The starting design is a nanobody modelled against FtsE, a bacterial ATP-binding protein involved in cell division.

Target sequence: MIRLFQVQKAYPGCEAALSDVSLEAGEGEFVILWGPSGAGKSTLLHLLLGAERPTQGQVWVGDRNLARISRAEMARHRRRIGVVFQDFRLLFGRSVLDNVSLALVIRGTSRRAAREEAVRWLEELGLGERLDERVERLSGGERQRVAIARALAGSPPILLADEPTSQLDAHWARKAMELFSDQTGRGAVVVLATHDPRFLQDLRHRLVRIDGGRVAEEVAG

Starting nanobody: QVQLQESGGGLVQPGGSLRLSCAASGSISSSIAVGWYRQAPGKQREPVAISISESRTNYAEPVKGRFTISRDNAQNKVYLQMNSLKPEDTAVYYCWLIDFVRSSLSWGQGTQVTVSS

The predicted pose of the binder on its target:
């Protein structure tokens, strides 16, 4: 379970990016964060990742307050998370296959098993014939599909995604949303920021509108 | 902001049919998802049906096969045809609209549907 309790996040020189945000999501829940650009969706995801600390309030994952865990526990927390960054953060100078398999190796998977699993995810995302290509030579949509494969690899119990379908055509956007949704069937928690209306294809998604750094509206799935 | 107005609710016997209508004050385009939610007494508002911008529809399991959503973009209207109505379908039905370009959500005021003998 992930939980935010009355969270505020402020940056120097800016109004608070989040104000009084409370949100809970349990195992098997798919939460869609939507709302205007700059409304605080990415900040909320960074807090859940533990990449930033709240200015006020608390962020909990399972029974652990992220403010009170050790560095080793934080590293373990992050290894339980599959992440799609808005800017992808792919390892340039590395192949498509390396970008996905190295994420698994870092989590302790053997090189052979990591490679095999990475190939399966990349094939699901239509990149089975591009495995040895360097990621900087890919289109934006292809890079986004590599980032999705990397996030899904290892079937992490928590998936955080920031605009994961923004550069995908209708076919791949639908496929990506199905793959994320499949993980909730295995008990994963998915928190996904998007303005793509195609997420509405599955009425089980919970909708949370973020506006002005606040939860403006919630619609049950 | 688009304003929404529902009509067509009422009292109907089990097994009966109703057609709900929702008039939108603005254009319904491909960037607009429209649908229906309902709220029974003492319960949370729940989804019923949606028509997304790709002319795709989806339905909540309890109403699948019995309810049909449709849209008339020329008249800026959304419809919900409800067949084989059951007492469990008794609720206030809300039309809603999501505009993903403007990042906005609009709700209608609701129309009461009562299924009782």
């Amino acid at each position: 379970m992930i939980r935010l309790f009355q969270v505020q996040k402020a940056y120097p020189g800016c109004e608070a990016a989040l104000s009084d945000v409370s949100l809970e999501a349990g195992e098997g829940e798919f939460v869609i964060l939507w709302g205007p650009s700059g409304a605080g969706k990415s900040t909320l995801l960074h807090l859940l990742l533990g990449a930033e600390r709240p200015t006020q309030g608390q962020v909990w994952v399972g029974d652990r307050n992220l403010a009170r865990i050790s560095r080793a526990e934080m590293a373990r927390h992050r290894r339980r998370i599959g992440v799609v960054f808005q800017d992808f953060r792919l390892l340039f100078g590395r192949s498509v296959l390396d970008n996905v398999s190295l994420a698994l190796v870092i989590r302790g998977t053997s090189r052979r098993a990591a490679r095999e699993e990475a190939v399966r995810w990349l094939e699901e995302l239509g990149l089975g014939e591009r495995l040895d290509e360097r990621v900087e030579r890919l289109s934006g949509g292809e890079r986004q599909r590599v980032a999705i494969a990397r996030a899904l690899a290892g079937s992490p119990p928590i998936l955080l995604a920031d605009e994961p379908t923004s550069q995908l055509d209708a076919h791949w956007a639908r496929k990506a949303m199905e793959l994320f949704s499949d993980q909730t069937g295995r008990g994963a928690v998915v928190v996904l920021a998007t303005h793509d209306p195609r997420f509405l294809q599955d009425l089980r998604h919970r909708l949370v509108r973020i506006d002005g750094g606040r939860v403006a509206e919630e619609v049950a799935g | 902001q688009v304003q929404l107005q529902e009509s067509g609710g009422g009292l109907v016997q089990p097994g009966g049919s109703l057609r709900l209508s929702c008039a939108a004050s603005g254009s319904i385009s491909s960037s607009i998802a429209v649908g229906w939610y309902r709220q029974a007494p003492g319960k949370q508002r729940e989804p019923v049906a949606i028509s997304i911008s790709e002319s795709r529809t989806n339905y909540a399991e309890p109403v699948k096969g019995r309810f049909t959503i449709s849209r008339d973009n020329a008249q800026n209207k959304v419809y919900l045809q409800m067949n084989s109505l059951k007492p469990e379908d008794t609720a206030v039905y809300y039309c809603w609209l999501i505009d993903f370009v403007r990042s906005s959500l609009s709700w209608g005021q609701g129309t009461q549907v009562t299924v009782s003998s």

Residues are numbered sequentially along each chain, not by an antibody scheme. The nanobody's CDR2 lies against a short target helix carrying P197, L200 and Q201, while CDR3 reaches across to the target's W34 and neighbouring loops. Framework residues meet the target's L203, E217 and V219. Every structure and every shift in binding described here comes from computation, not experiment.

Problem: In the binder's CDR2, R56 sits close to another positive charge, the target's R174. What does the replacement R56D do?

Solution: The predicted effect is neutral, and the starting design remains the current lead. D56 forms a salt bridge with R174, but an exposed ion pair may gain little over contact with water.

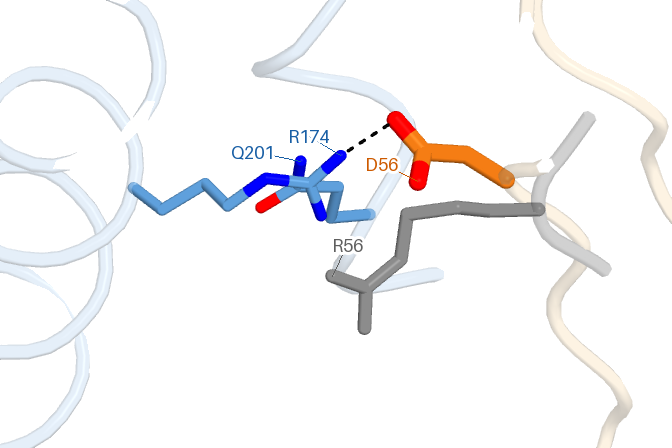
R56D beside the target's R174 and Q201, with the old side chain gray, the new one orange and target residues blue. In every panel, a dashed line is a polar contact in that particular model; the text counts only contacts that most of the models share.

Problem: Next door in CDR2, S55 has no lasting contact with the target. How does S55N fare?

Solution: This mutant ranks lower and cannot be placed reliably on the target. The contacts offer no explanation, though asparagine might alter the shape of the loop.

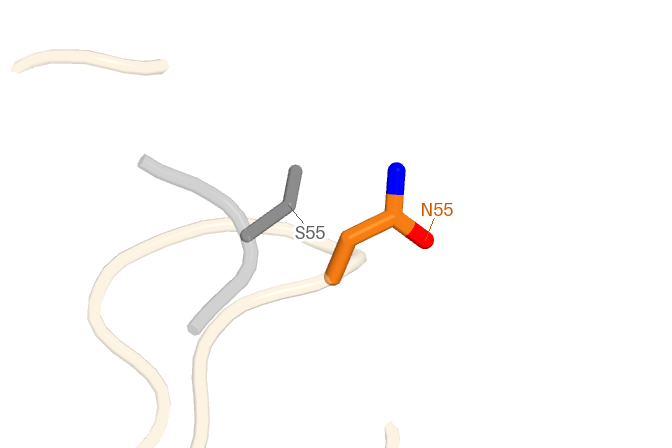
S55N laid onto the earlier design's pose, with no target residue near enough to draw.

Problem: The binder's A33, in CDR1, only grazes the target's L200. What happens with A33F?

Solution: The replacement is expected to hurt, and the mutant's position on the target is uncertain. A phenyl ring may need more room than there is beside the helix.

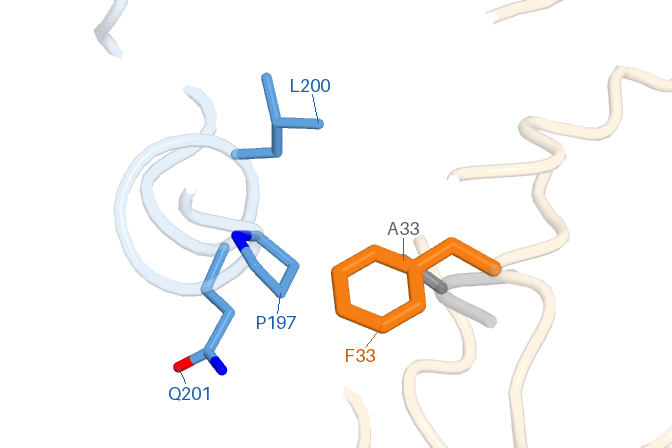
A33F with the target's P197, L200 and Q201.

Problem: F100 in CDR3 rests against the target's H195, P197 and L200. What is the effect of F100S?

Solution: This mutant is expected to be a weaker binder, with no dependable docked arrangement. Small, polar serine probably leaves bare the largely nonpolar patch that the ring covers.

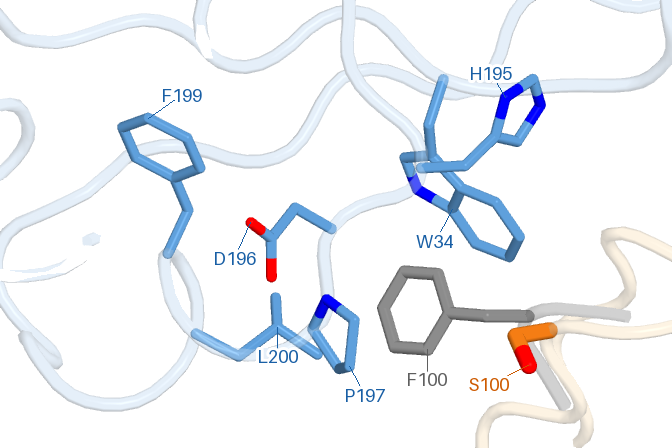
F100S among target residues including H195, P197 and L200.

Problem: Also in CDR3, I98 nestles against the target's W34 and L200. How does I98L compare?

Solution: It ranks lower, and no clear binding mode emerges. Leucine has the same size and greasiness but branches farther from the backbone, so shape seems to matter here.

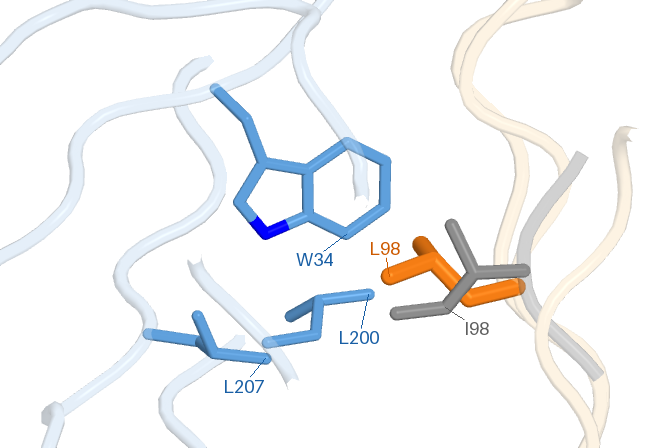
I98L with the target's W34, L200 and L207.

Problem: The binder's L105, late in CDR3, lies against the target's W34 and E217. What does L105Q bring?

Solution: The predicted effect is negative, and the placement becomes unreliable. Glutamine's long, flexible side chain may give up nonpolar contact without putting its amide where it can usefully hydrogen bond.

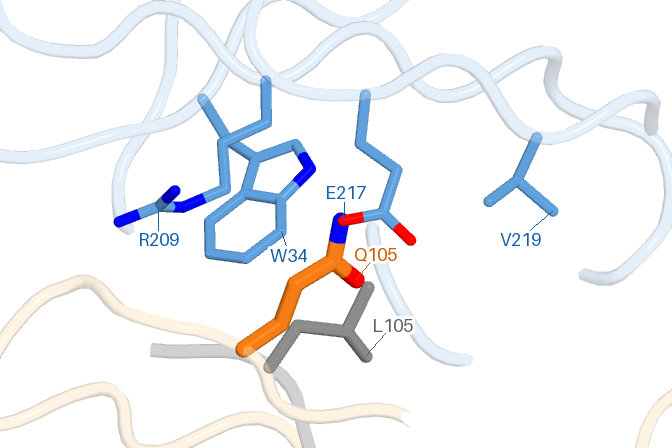
L105Q with the target's W34, R209, E217 and V219.

Problem: The binder's F100 covers the target's H195, P197 and L200 with a flat ring. What follows from F100L?

Solution: The replacement is expected to help, and this mutant becomes the current lead. L100 keeps those contacts and also reaches the target's W34, while the backbone of the binder's T57 gains a hydrogen bond to the target's Q201. Leucine remains hydrophobic, and its smaller, branched shape probably lets the surfaces settle together more snugly.

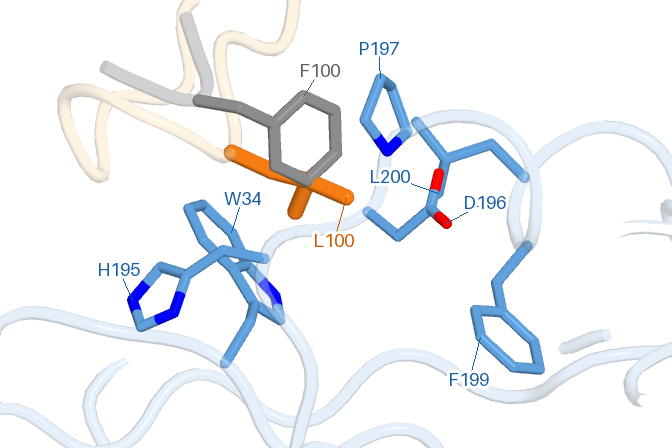
F100L among target residues including W34, H195, P197 and L200.

Problem: In the current lead, which carries F100L, the binder's A33 still just brushes the target's L200. How does A33V do?

Solution: The mutant ranks lower, without a trustworthy pose. As phenylalanine also loses ground here, even valine's modest extra bulk may be too much.

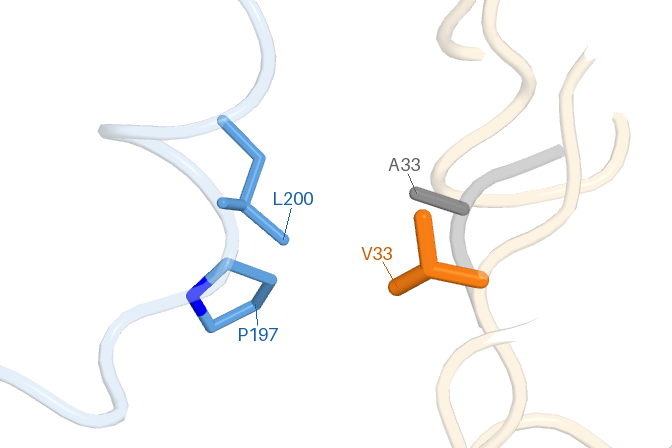
A33V beside the target's P197 and L200.

Problem: The binder's L100 touches the target's W34, H195, P197 and L200. What is the result of L100K?

Solution: A weaker binder is expected, and where it would sit is unclear. Lysine likely pays a price for bringing its charge out of water and into this nonpolar patch.

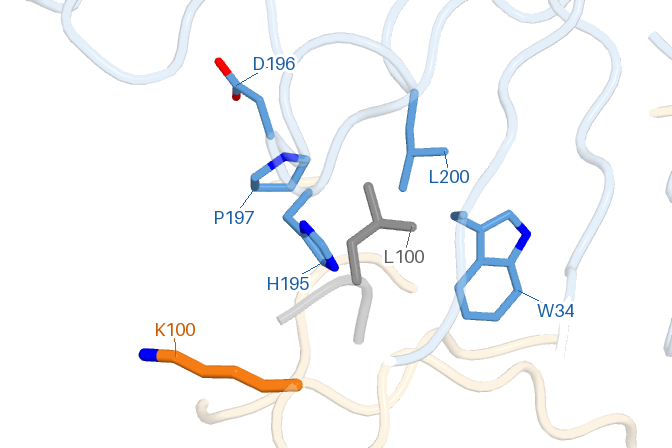
L100K laid onto the earlier design's pose, near target residues including W34, H195, P197 and L200.

Problem: D99 in CDR3 makes only glancing contact with the target's W34. What does D99V do?

Solution: The predicted effect is strongly negative, and no convincing complex forms in the model. So faint a contact does not account for this. The aspartate may instead support the CDR3 conformation that presents the binder's I98 and L100.

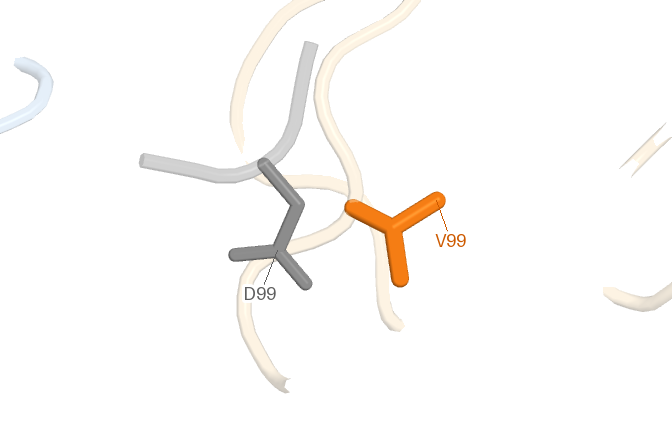
D99V laid onto the earlier design's pose, with no target residue within drawing range.

Problem: I52 in CDR2 leans on the target's L200 and Q201. How does I52R turn out?

Solution: It ranks far lower and has no well-defined position on the target. Long, charged arginine is probably a poor substitute for a compact hydrophobic group against this helix, and the target's nearby R198 may repel it.

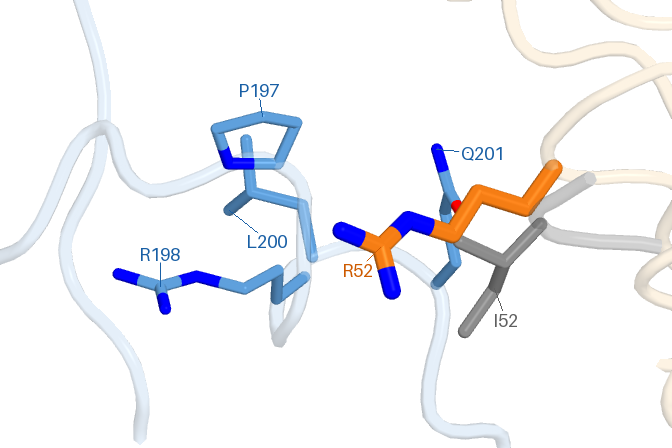
I52R with the target's P197, R198, L200 and Q201.

Problem: In the current lead, the binder's R56 only skims the target's R198 and Q201. What happens with R56L?

Solution: This mutant is expected to be a stronger binder and takes over as the current lead. L56 itself touches Q201 only lightly, but the binder's I52 now meets the target's P197, and its W96 meets the target's L207. Since aspartate made no clear difference, losing the positive charge is unlikely to be the whole story. A neutral, nonpolar side chain may let neighbouring residues seat more closely.

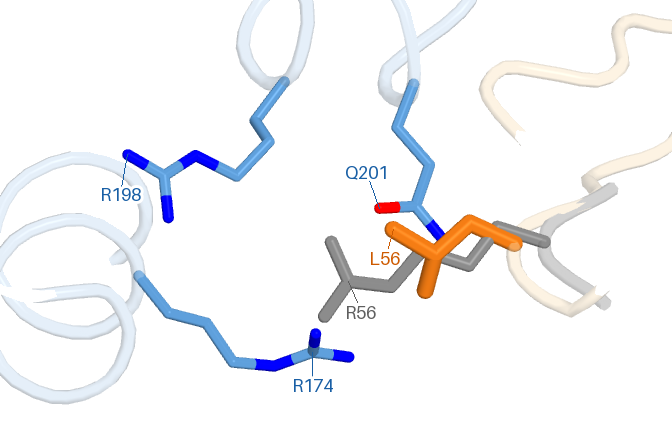
R56L with the target's R174, R198 and Q201.

Problem: With F100L and R56L in place, the binder's L105 still lies against the target's W34 and E217. What does L105S do?

Solution: The predicted effect is positive, so L105S joins the current lead. S105 stays in contact with W34 and forms a hydrogen bond to E217, although the binder's Y37 loses one to the backbone of the target's A220. A short hydroxyl seems to suit the carboxylate better than leucine does. Polarity alone is apparently not enough, given the result with the longer glutamine in the starting design.

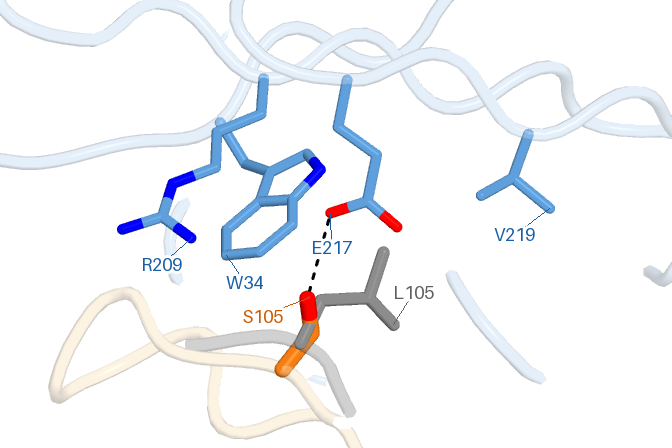
L105S with the target's W34, R209, E217 and V219.

Problem: The binder's L100 now sits against the target's W34, H195 and L200. How does L100E fare?

Solution: The replacement is expected to hurt badly, leaving no credible pose. Burying a carboxylate is likely costly, perhaps more so near the target's D196. Together with serine and lysine, this points to a site that prefers hydrophobic side chains.

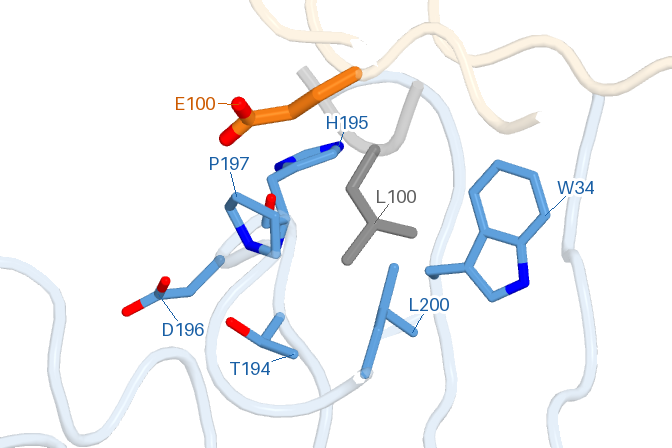
L100E among target residues including W34, H195, D196 and L200.

Problem: The binder's A33 remains at the fringe of the target's L200. What does A33V do in a design carrying F100L, R56L and L105S?

Solution: It ranks far lower, and the current lead stands. V33 does press against L200, but the binder's L100 trades contact with the target's H195 for P197, and its S103 loses a hydrogen bond to the backbone of the target's G35. The added bulk seems to nudge CDR3 out of place, so a new contact need not be a net gain.

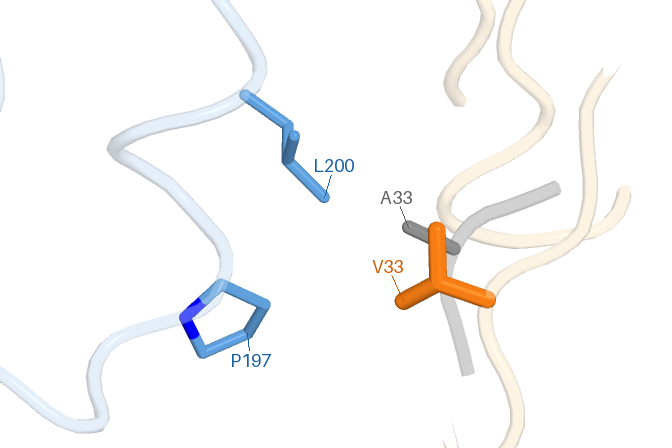
A33V next to the target's P197 and L200.

The best design overall carries R56L, F100L and L105S. It ranks far higher than the start, and its interface is predicted with moderate confidence.

Final nanobody: QVQLQESGGGLVQPGGSLRLSCAASGSISSSIAVGWYRQAPGKQREPVAISISESLTNYAEPVKGRFTISRDNAQNKVYLQMNSLKPEDTAVYYCWLIDLVRSSSSWGQGTQVTVSS

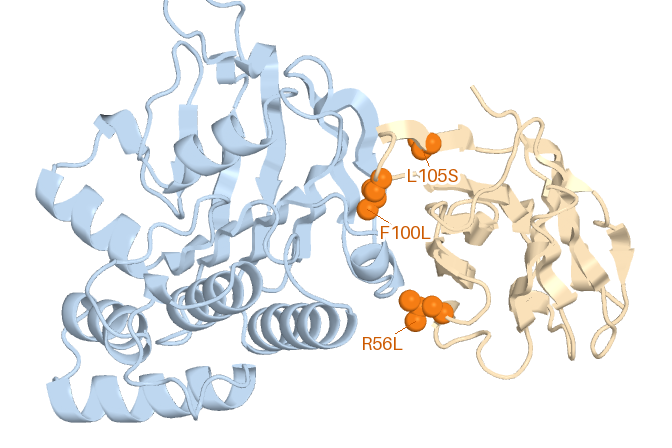
The whole final complex, with the target pale blue, the binder pale orange and side chains that differ from the start as orange spheres.

On this target, the predictions favor a closely fitted hydrophobic core around W34 and the helix bearing P197 and L200. The binder supplies it through I50, I52, I98 and L100, with isoleucine preferred to leucine at 98 and leucine to phenylalanine at 100. Beyond the core, the binder's P47, W96 and Y37 cover the target's L203, L207 and V219, respectively.

Polar contacts frame this patch. The binder's T57 and N58 hydrogen bond with the target's Q201, S103 with G35 and R209, and S105 and W107 with E217. Of the residues tried, a short hydroxyl side chain ranks highest at binder position 105, and nonpolar leucine at 56, where a salt bridge brings no clear predicted gain.

The predictions disfavor charge at binder position 100, serine in the same spot, arginine at 52, glutamine at 105 and added bulk at 33. They also favor keeping the binder's S55 and especially D99, whose replacements rank lower even though the original residues make little or no contact with the target.